User: How can an antibody grip a site where hydrophobic helix surfaces lie among acidic side chains and polar backbone? The target is a PqqD family protein from Chloroflexota.

Target: MAEKRAAKRPYPAPGYHVEELDGEILLFNMSSQKILHTNQTGALVWKLCNGERTAEEIARLLQAAYPDAAAQIGAEVPLILDSFAAEGALAWR

Starting Fv: VH: QVQLVQSGAEVKKPGASVKVSCKASGYNFTFSSMHWVRQAPGQGLEWMGETEFRNGRTTYNEKFKGKATMTRDTSTSTAYMELSSLRSEDTAVYYCTILRLFIDALAYWGQGTLVTVSS VL: DIVMTQTPLSLSVTPGQPASISCRSSQSLYNSIMGNYLEWYLQKPGQSPKLLIYKASNRFSGVPDRFSGSGSGTDFTLKISRVEAEDVGVYYCFQSFKRLSTFGQGTKLEIK

Modelled complex:
Amino acid sequence: MAEKRAAKRPYPAPGYHVEELDGEILLFNMSSQKILHTNQTGALVWKLCNGERTAEEIARLLQAAYPDAAAQIGAEVPLILDSFAAEGALAWR
Amino acid sequence: QVQLVQSGAEVKKPGASVKVSCKASGYNFTFSSMHWVRQAPGQGLEWMGETEFRNGRTTYNEKFKGKATMTRDTSTSTAYMELSSLRSEDTAVYYCTILRLFIDALAYWGQGTLVTVSS
Amino acid sequence: DIVMTQTPLSLSVTPGQPASISCRSSQSLYNSIMGNYLEWYLQKPGQSPKLLIYKASNRFSGVPDRFSGSGSGTDFTLKISRVEAEDVGVYYCFQSFKRLSTFGQGTKLEIK
Repeated sequence: MAEKRAAKRPYPAPGYHVEELDGEILLFNMSSQKILHTNQTGALVWKLCNGERTAEEIARLLQAAYPDAAAQIGAEVPLILDSFAAEGALAWR
Repeated sequence: QVQLVQSGAEVKKPGASVKVSCKASGYNFTFSSMHWVRQAPGQGLEWMGETEFRNGRTTYNEKFKGKATMTRDTSTSTAYMELSSLRSEDTAVYYCTILRLFIDALAYWGQGTLVTVSS
Repeated sequence: DIVMTQTPLSLSVTPGQPASISCRSSQSLYNSIMGNYLEWYLQKPGQSPKLLIYKASNRFSGVPDRFSGSGSGTDFTLKISRVEAEDVGVYYCFQSFKRLSTFGQGTKLEIK
């Protein structure tokens, strides 16, 4: 009950594909021709957005893998997800 | 505790090669990169390039293409930077440094390796 | 390459007084997903560089709160509210935008 709002699960918006070109990490949408530039952190977060995990579950997985960055992960993951969503690269279900 | 331990100082003659190692421990490096930074005597820091641990992909500063070769061995968590055809202007301290995910900055630095090229 | 220009290149400060270092990039370092790809490093005499500020304005762990970073896009500033003797060294801004990174020239801070 307490997690109803936080229970939404991010997943890739239609048409976005991850590409690595000349060492750059890009999310590219063929239909809109939109290009979103990110880095290893952003790519890792985005790859965890498969529609099966809440934002909190994503953060906890990353915190378990990178415990020395746990505070930063807790603060940054929601912001990164919101930024991807604002750019149209993620949707919520 | 994250540690980057570099191989010891080297003295080389012009035309030789040198391979500097950087062993990383205490961090999950899979999705991170090892960076190499040069500092000639009395000079500033100069970014040389980076190698991703997961796939070995390397991006070079154009200045060092053909001079430096950067590799890594995931089984030992060790990165390598080899300099070929050494010249006196290659005399410098060479640092390895690791990008820390989620901060996206070079948070962990090796102690530096002095390479001296004597003519 | 993105050119990083620091001013001043040398700074002499009375202990307890503020200091300010400017860094300008030839291109915007702002990314709508990840923020500004701008960092500040301090290299104290005889030491490896140490991270001070990441993403333009965030202090790294253990960095005193007298250090602050600001700016976005192409213009960035590092401020020290009250300089202490331990702050001597060379300060570098650094960009990692699009995986081709560059340092500024460095700013040498001295106590007068």

Advisor: It has to cover the nonpolar surface while finding partners for the polar groups. All structures and binding effects here are inferred by computation, not observed. H: and L: mark the antibody's heavy and light chains, target residues have no prefix, and numbering is sequential along each chain.

At the start, H:F102 in CDR-H3 sits among T41, L44, V45, L62, Y66 and I73, while CDR-L1 reaches I80 and F84. Each variant is compared with the baseline, the best design so far.

User: What does H:E50H + H:N55Y + L:I33N + L:M34E do?

Advisor: It is predicted to weaken binding greatly. In CDR-L1, L:I33 rests against S83, F84 and E87, and L:M34 against N39, T41 and I80; their polar replacements only graze the target. The two CDR-H2 positions make little contact either way, so lost hydrophobic packing is the likely cause.

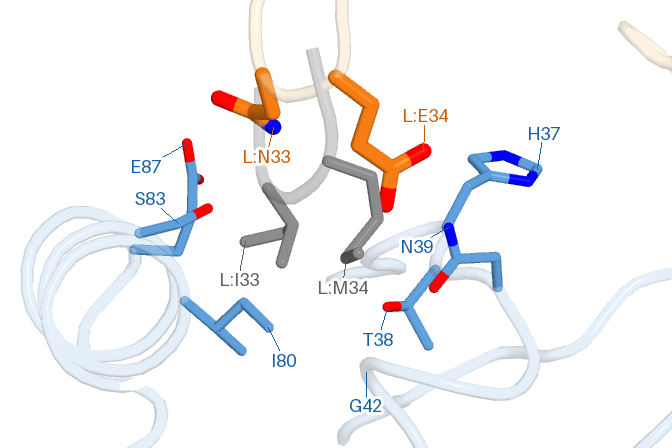
L:M34E and L:I33N near N39, I80 and S83, with old side chains gray, new ones orange and target residues blue. Dashes in these pictures mark polar contacts in a single prediction; some don't hold up in repeat predictions, and the text doesn't count them.

User: And L:R99T?

Advisor: This change is predicted to strengthen binding and joins the baseline. In CDR-L3, threonine keeps contact with E24 but gives up arginine's hydrogen bond to the G23 backbone. Elsewhere, H:F31 gains Q40 while other contacts lapse. These shifts do not clearly explain the gain.

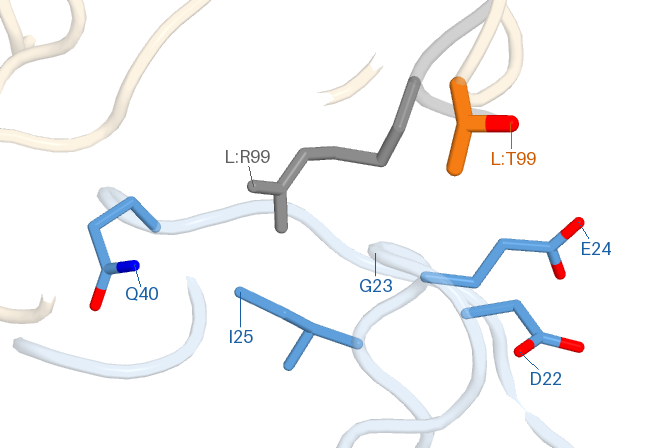
L:R99T beside G23 and E24.

User: What about L:S32H?

Advisor: Binding is predicted to weaken. The CDR-L1 serine hydrogen-bonds to E87, whereas histidine only brushes S83 and E87. In this setting, the larger ring seems to offer nothing in exchange for that bond.

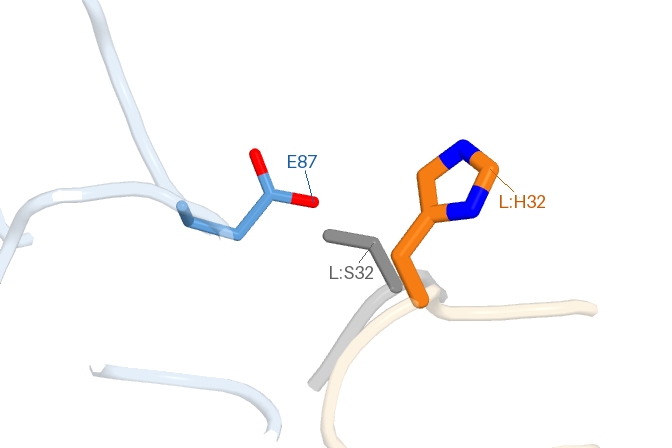
L:S32H beside E87.

User: How does H:R100K + H:D104Y + H:Y108P + L:I33P fare?

Advisor: The variant is predicted to weaken binding. In CDR-H3, H:K100 preserves the salt bridge to D68, but hydrogen bonds from H:R100 and H:Y108 to D68, and from H:D104 to N39 and T41, disappear. L:P33 meets L79 instead of the F84 patch. Any of these losses could contribute.

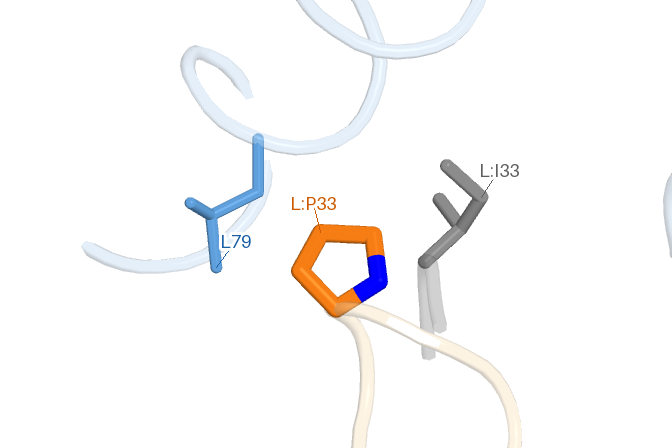
L:I33P near L79, with the old binder laid onto the new pose.

User: What happens with H:R57I?

Advisor: Predicted binding is about the same, so the baseline stays. This CDR-H2 arginine pairs with E20 and touches G23, while isoleucine makes no lasting contact. The salt bridge looks dispensable, perhaps because H:R54 also pairs with E20.

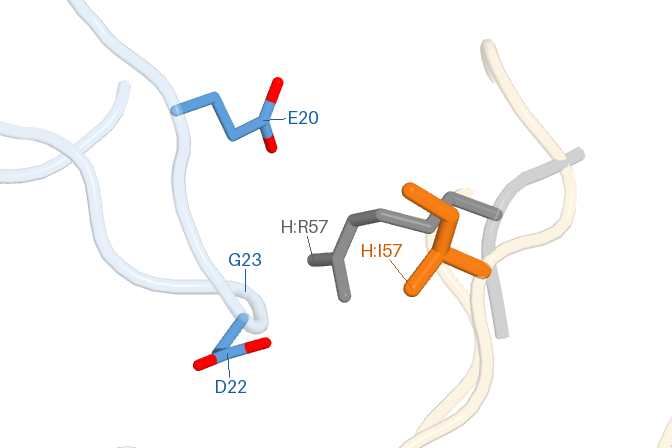
H:R57I near E20, D22 and G23.

User: And L:K98H?

Advisor: It leaves predicted binding essentially unchanged and is not kept. The CDR-L3 lysine only skims E24 and H37, so little seems lost when histidine engages neither.

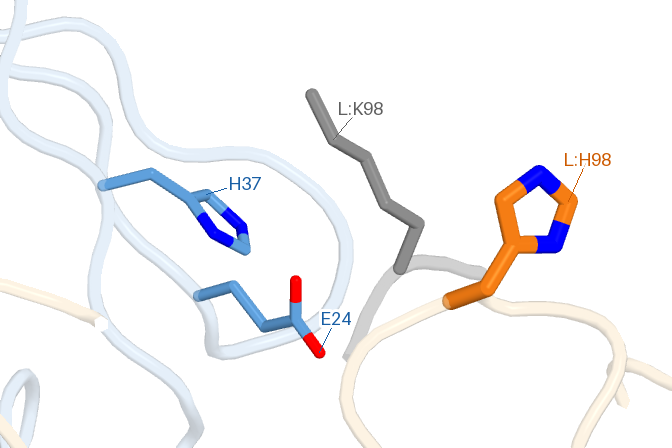
L:K98H near E24 and H37.

User: What does H:N28W do?

Advisor: No clear shift in binding is predicted, and asparagine stays. Both residues lie against Y66 from CDR-H1, while neighboring H:Y27 loses its Y66 contact in the variant. The extra aromatic surface brings no apparent net benefit.

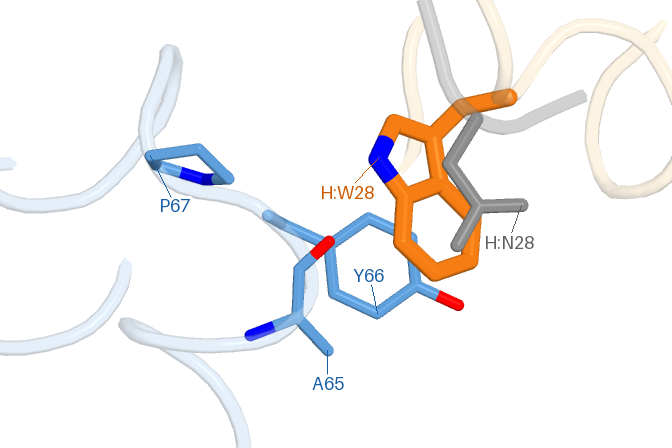
H:N28W beside A65, Y66 and P67.

User: How about H:F102M + L:I33P + L:Y37L + L:Y54F?

Advisor: Together they are predicted to weaken binding sharply. H:M102 keeps the backbone hydrogen bond to T41 but loses Y66, and L:P33 retains only F84 of isoleucine's three partners. L:L37 remains marginal, and framework L:F54 settles against Q72. Thinner packing at both hydrophobic patches is a plausible cause.

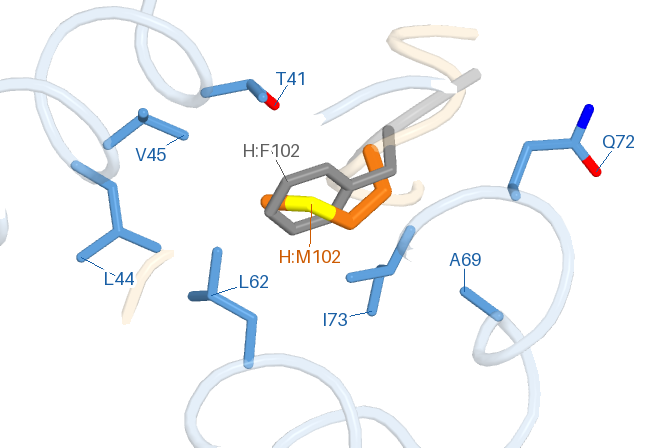
H:F102M among T41, L62 and I73.

User: And H:L101N + H:F102I + L:S32N + L:Y37F?

Advisor: Much weaker binding is predicted. H:N101 loses leucine's contact with Q40, and H:I102 touches Y66, A69 and I73 but no longer reaches L62. L:N32 still bonds to E87, and L:F37 stays peripheral. That suggests a poorer CDR-H3 fit, though no change is isolated.

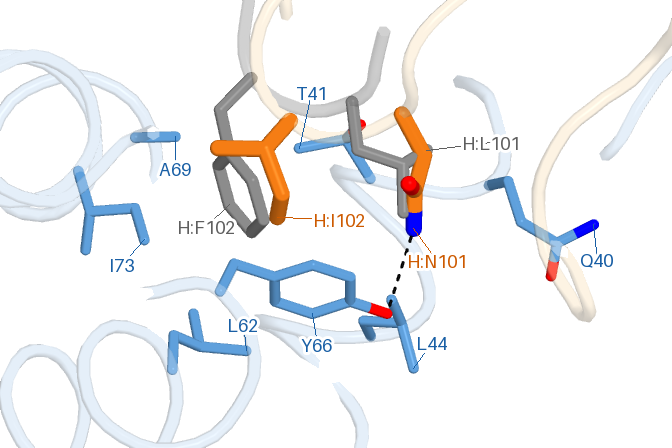
H:F102I and H:L101N near Q40, L62, Y66 and I73.

User: What about L:I33F alone?

Advisor: It is predicted to weaken binding greatly. The ring keeps S83 and F84 and trades E87 for L36 and T38, but L:N31 loses its hydrogen bond to the H37 backbone, and H:F102 loses Y66. The added bulk may displace the loop, outweighing its new contacts.

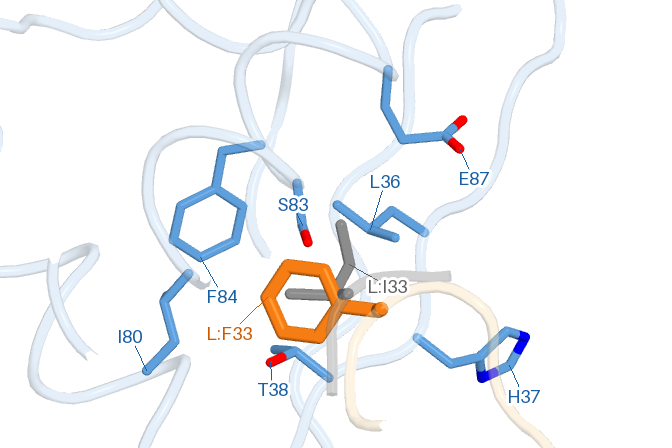
L:I33F among L36, T38, S83 and F84.

User: What follows from H:R54P + H:R100N + H:Y108D + L:K55R?

Advisor: Binding is predicted to weaken severely, and no reliable pose emerges to show new contacts. In the baseline, these positions engage E20, D68 and E76. Removing two arginines and adding an aspartate plausibly suits this acidic surface poorly.

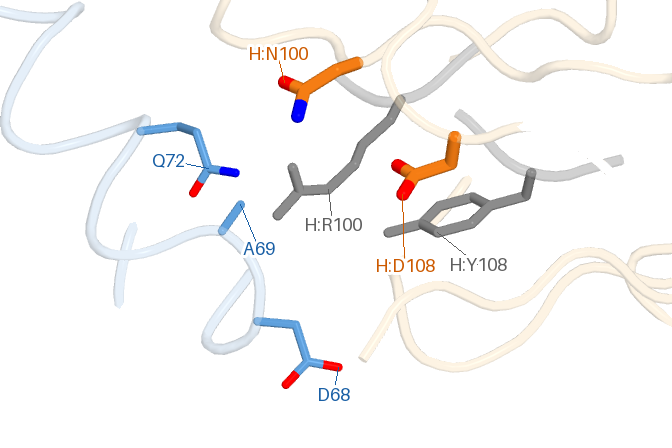
H:R100N and H:Y108D with D68, A69 and Q72.

User: And H:N28W + H:R54S + L:K55F + L:K98H?

Advisor: The prediction is far weaker binding, with the pose uncertain. H:N28W and L:K98H are each neutral alone, so suspicion falls on removing the salt bridges from H:R54 to E20 and from L:K55, in CDR-L2, to E76. Their effects cannot be separated.

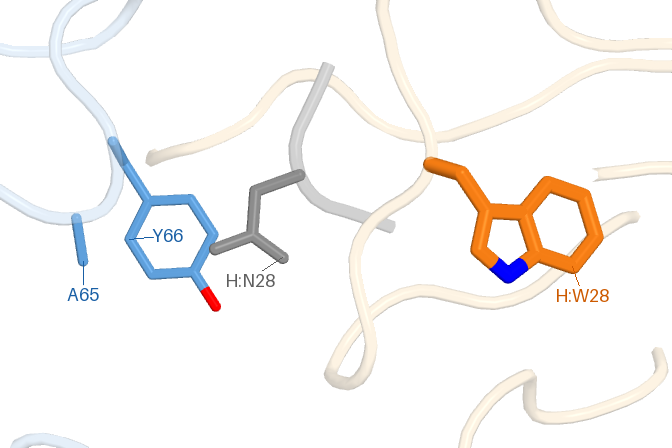
H:N28W near A65 and Y66, with the variant laid onto the earlier design's pose.

User: How does H:R54Y + L:M34D + L:T99Y compare?

Advisor: This set is predicted to weaken binding. H:Y54 gives up the E20 salt bridge, and L:D34 hydrogen-bonds to T38 but abandons N39, T41 and I80. L:Y99 spreads across D22, G23 and E24, apparently without making up for those losses.

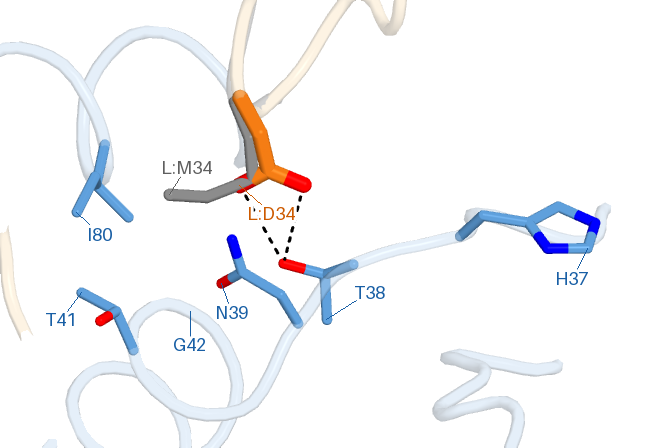
L:M34D near T38, N39, T41 and I80.

User: What about H:Y27K + H:R57Q + L:I33W + L:M34T?

Advisor: It is predicted to weaken binding drastically, leaving no dependable pose. The baseline has H:Y27 against Y66 and D68, and H:R57 paired with E20. Since L:I33F alone fares badly, the still larger tryptophan is a suspect, and L:T34 may be too short to reach I80.

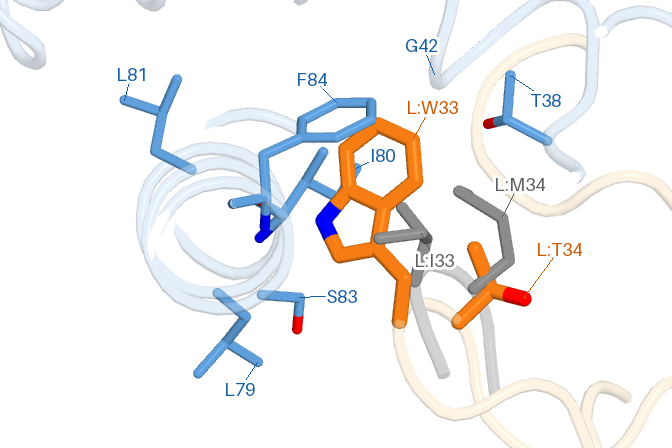
L:I33W and L:M34T near I80 and F84, with the variant laid onto the earlier design's pose.

User: And L:N31S + L:S32H + L:Y37L?

Advisor: These changes are predicted to strengthen binding, and all enter the baseline. L:S31 keeps the bond to the H37 backbone and adds packing and a hydrogen bond to its side chain. The L:F97 backbone also bonds to H37. L:H32 leans on E87 without serine's hydrogen bond, and L:L37 makes only glancing contact. Because L:S32H alone is unfavorable, the smaller residues at L:31 and L:37 may be what lets the loop settle against H37.

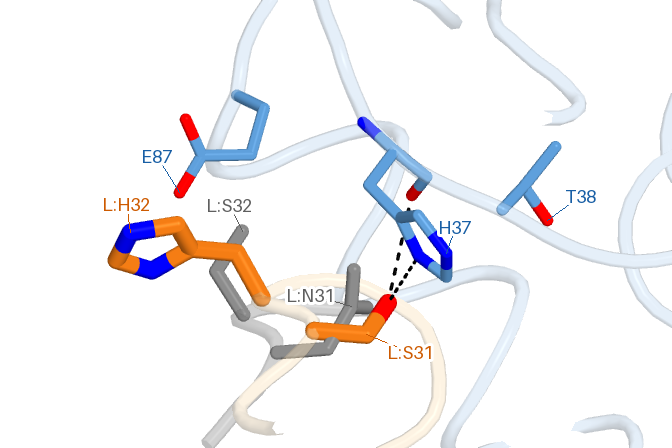
L:N31S and L:S32H near H37, T38 and E87.

User: What does H:F31L + H:R57K + L:Y54T + L:T99R do?

Advisor: Binding is predicted to strengthen, making this the baseline. H:K57 forms a salt bridge to E20, which H:R57 no longer contacts in the preceding baseline. L:R99 replaces threonine's hydrogen bond to E20 with another salt bridge and keeps the backbone pairing with G23. H:L31 retains packing with L44 and Y66 but loses a backbone bond, while L:T54 drops a faint Q72 contact. Elsewhere, L:H32 gains bonds to the H37 backbone. Charge pairing may help, but no change is isolated, and the earlier gain from L:R99T suggests that arginine's value depends on its surroundings.

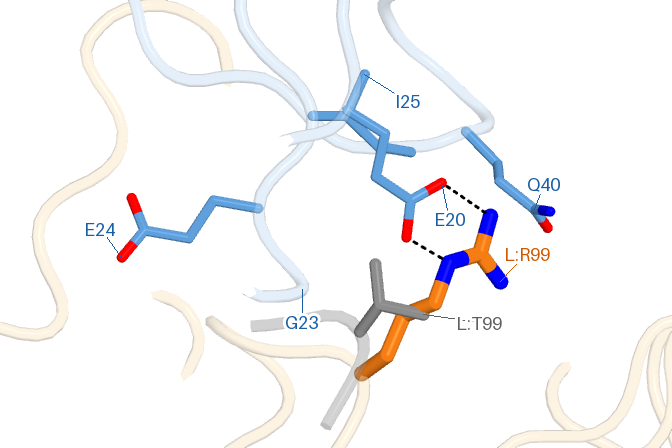
L:T99R near E20, G23 and E24.

User: Which design is best overall?

Advisor: That last variant, which is predicted to bind far more strongly than the start, with a confidently modelled interface. It carries H:F31L + H:R57K + L:N31S + L:S32H + L:Y37L + L:Y54T, with L:R99 restored.

Final Fv: VH: QVQLVQSGAEVKKPGASVKVSCKASGYNFTLSSMHWVRQAPGQGLEWMGETEFRNGKTTYNEKFKGKATMTRDTSTSTAYMELSSLRSEDTAVYYCTILRLFIDALAYWGQGTLVTVSS VL: DIVMTQTPLSLSVTPGQPASISCRSSQSLYSHIMGNLLEWYLQKPGQSPKLLITKASNRFSGVPDRFSGSGSGTDFTLKISRVEAEDVGVYYCFQSFKRLSTFGQGTKLEIK

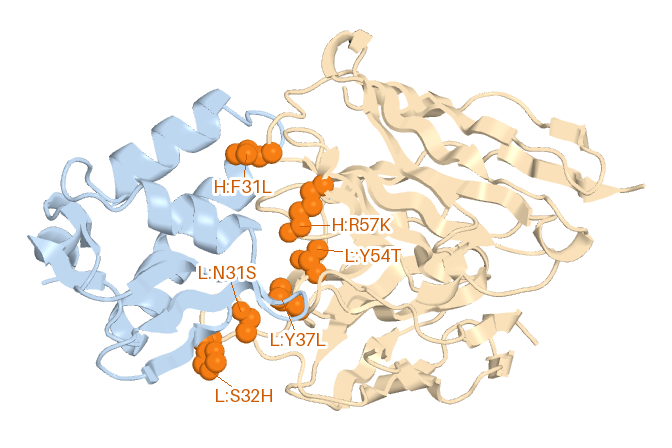
The final complex, with the target pale blue, the binder pale orange and side chains that differ from the start as orange spheres.

User: So what does this target want from a binder?

Advisor: The predictions favor two hydrophobic anchors: aromatic H:F102 among T41, L62 and I73, and medium-sized nonpolar L:I33 and L:M34 against F84 and I80. Around them, they favor hydrogen bonds from small, polar L:S31 and the CDR-L1 backbone to H37, from H:D104 to N39 and T41, and from H:Y108 to D68. Basic side chains meet the acidic rim: H:R100 at D68, L:K55 at E76, H:K57 and L:R99 at E20, and L:K98 at D22 and E24, though not every salt bridge appears necessary.

The clearest thing to avoid is aromatic bulk at L:33. Combined changes also argue against proline or polar residues there, acids at L:34, replacing the H:F102 ring, and removing several positive charges at once. At L:32 and L:99, the favored side chain appears to depend on the rest of the interface.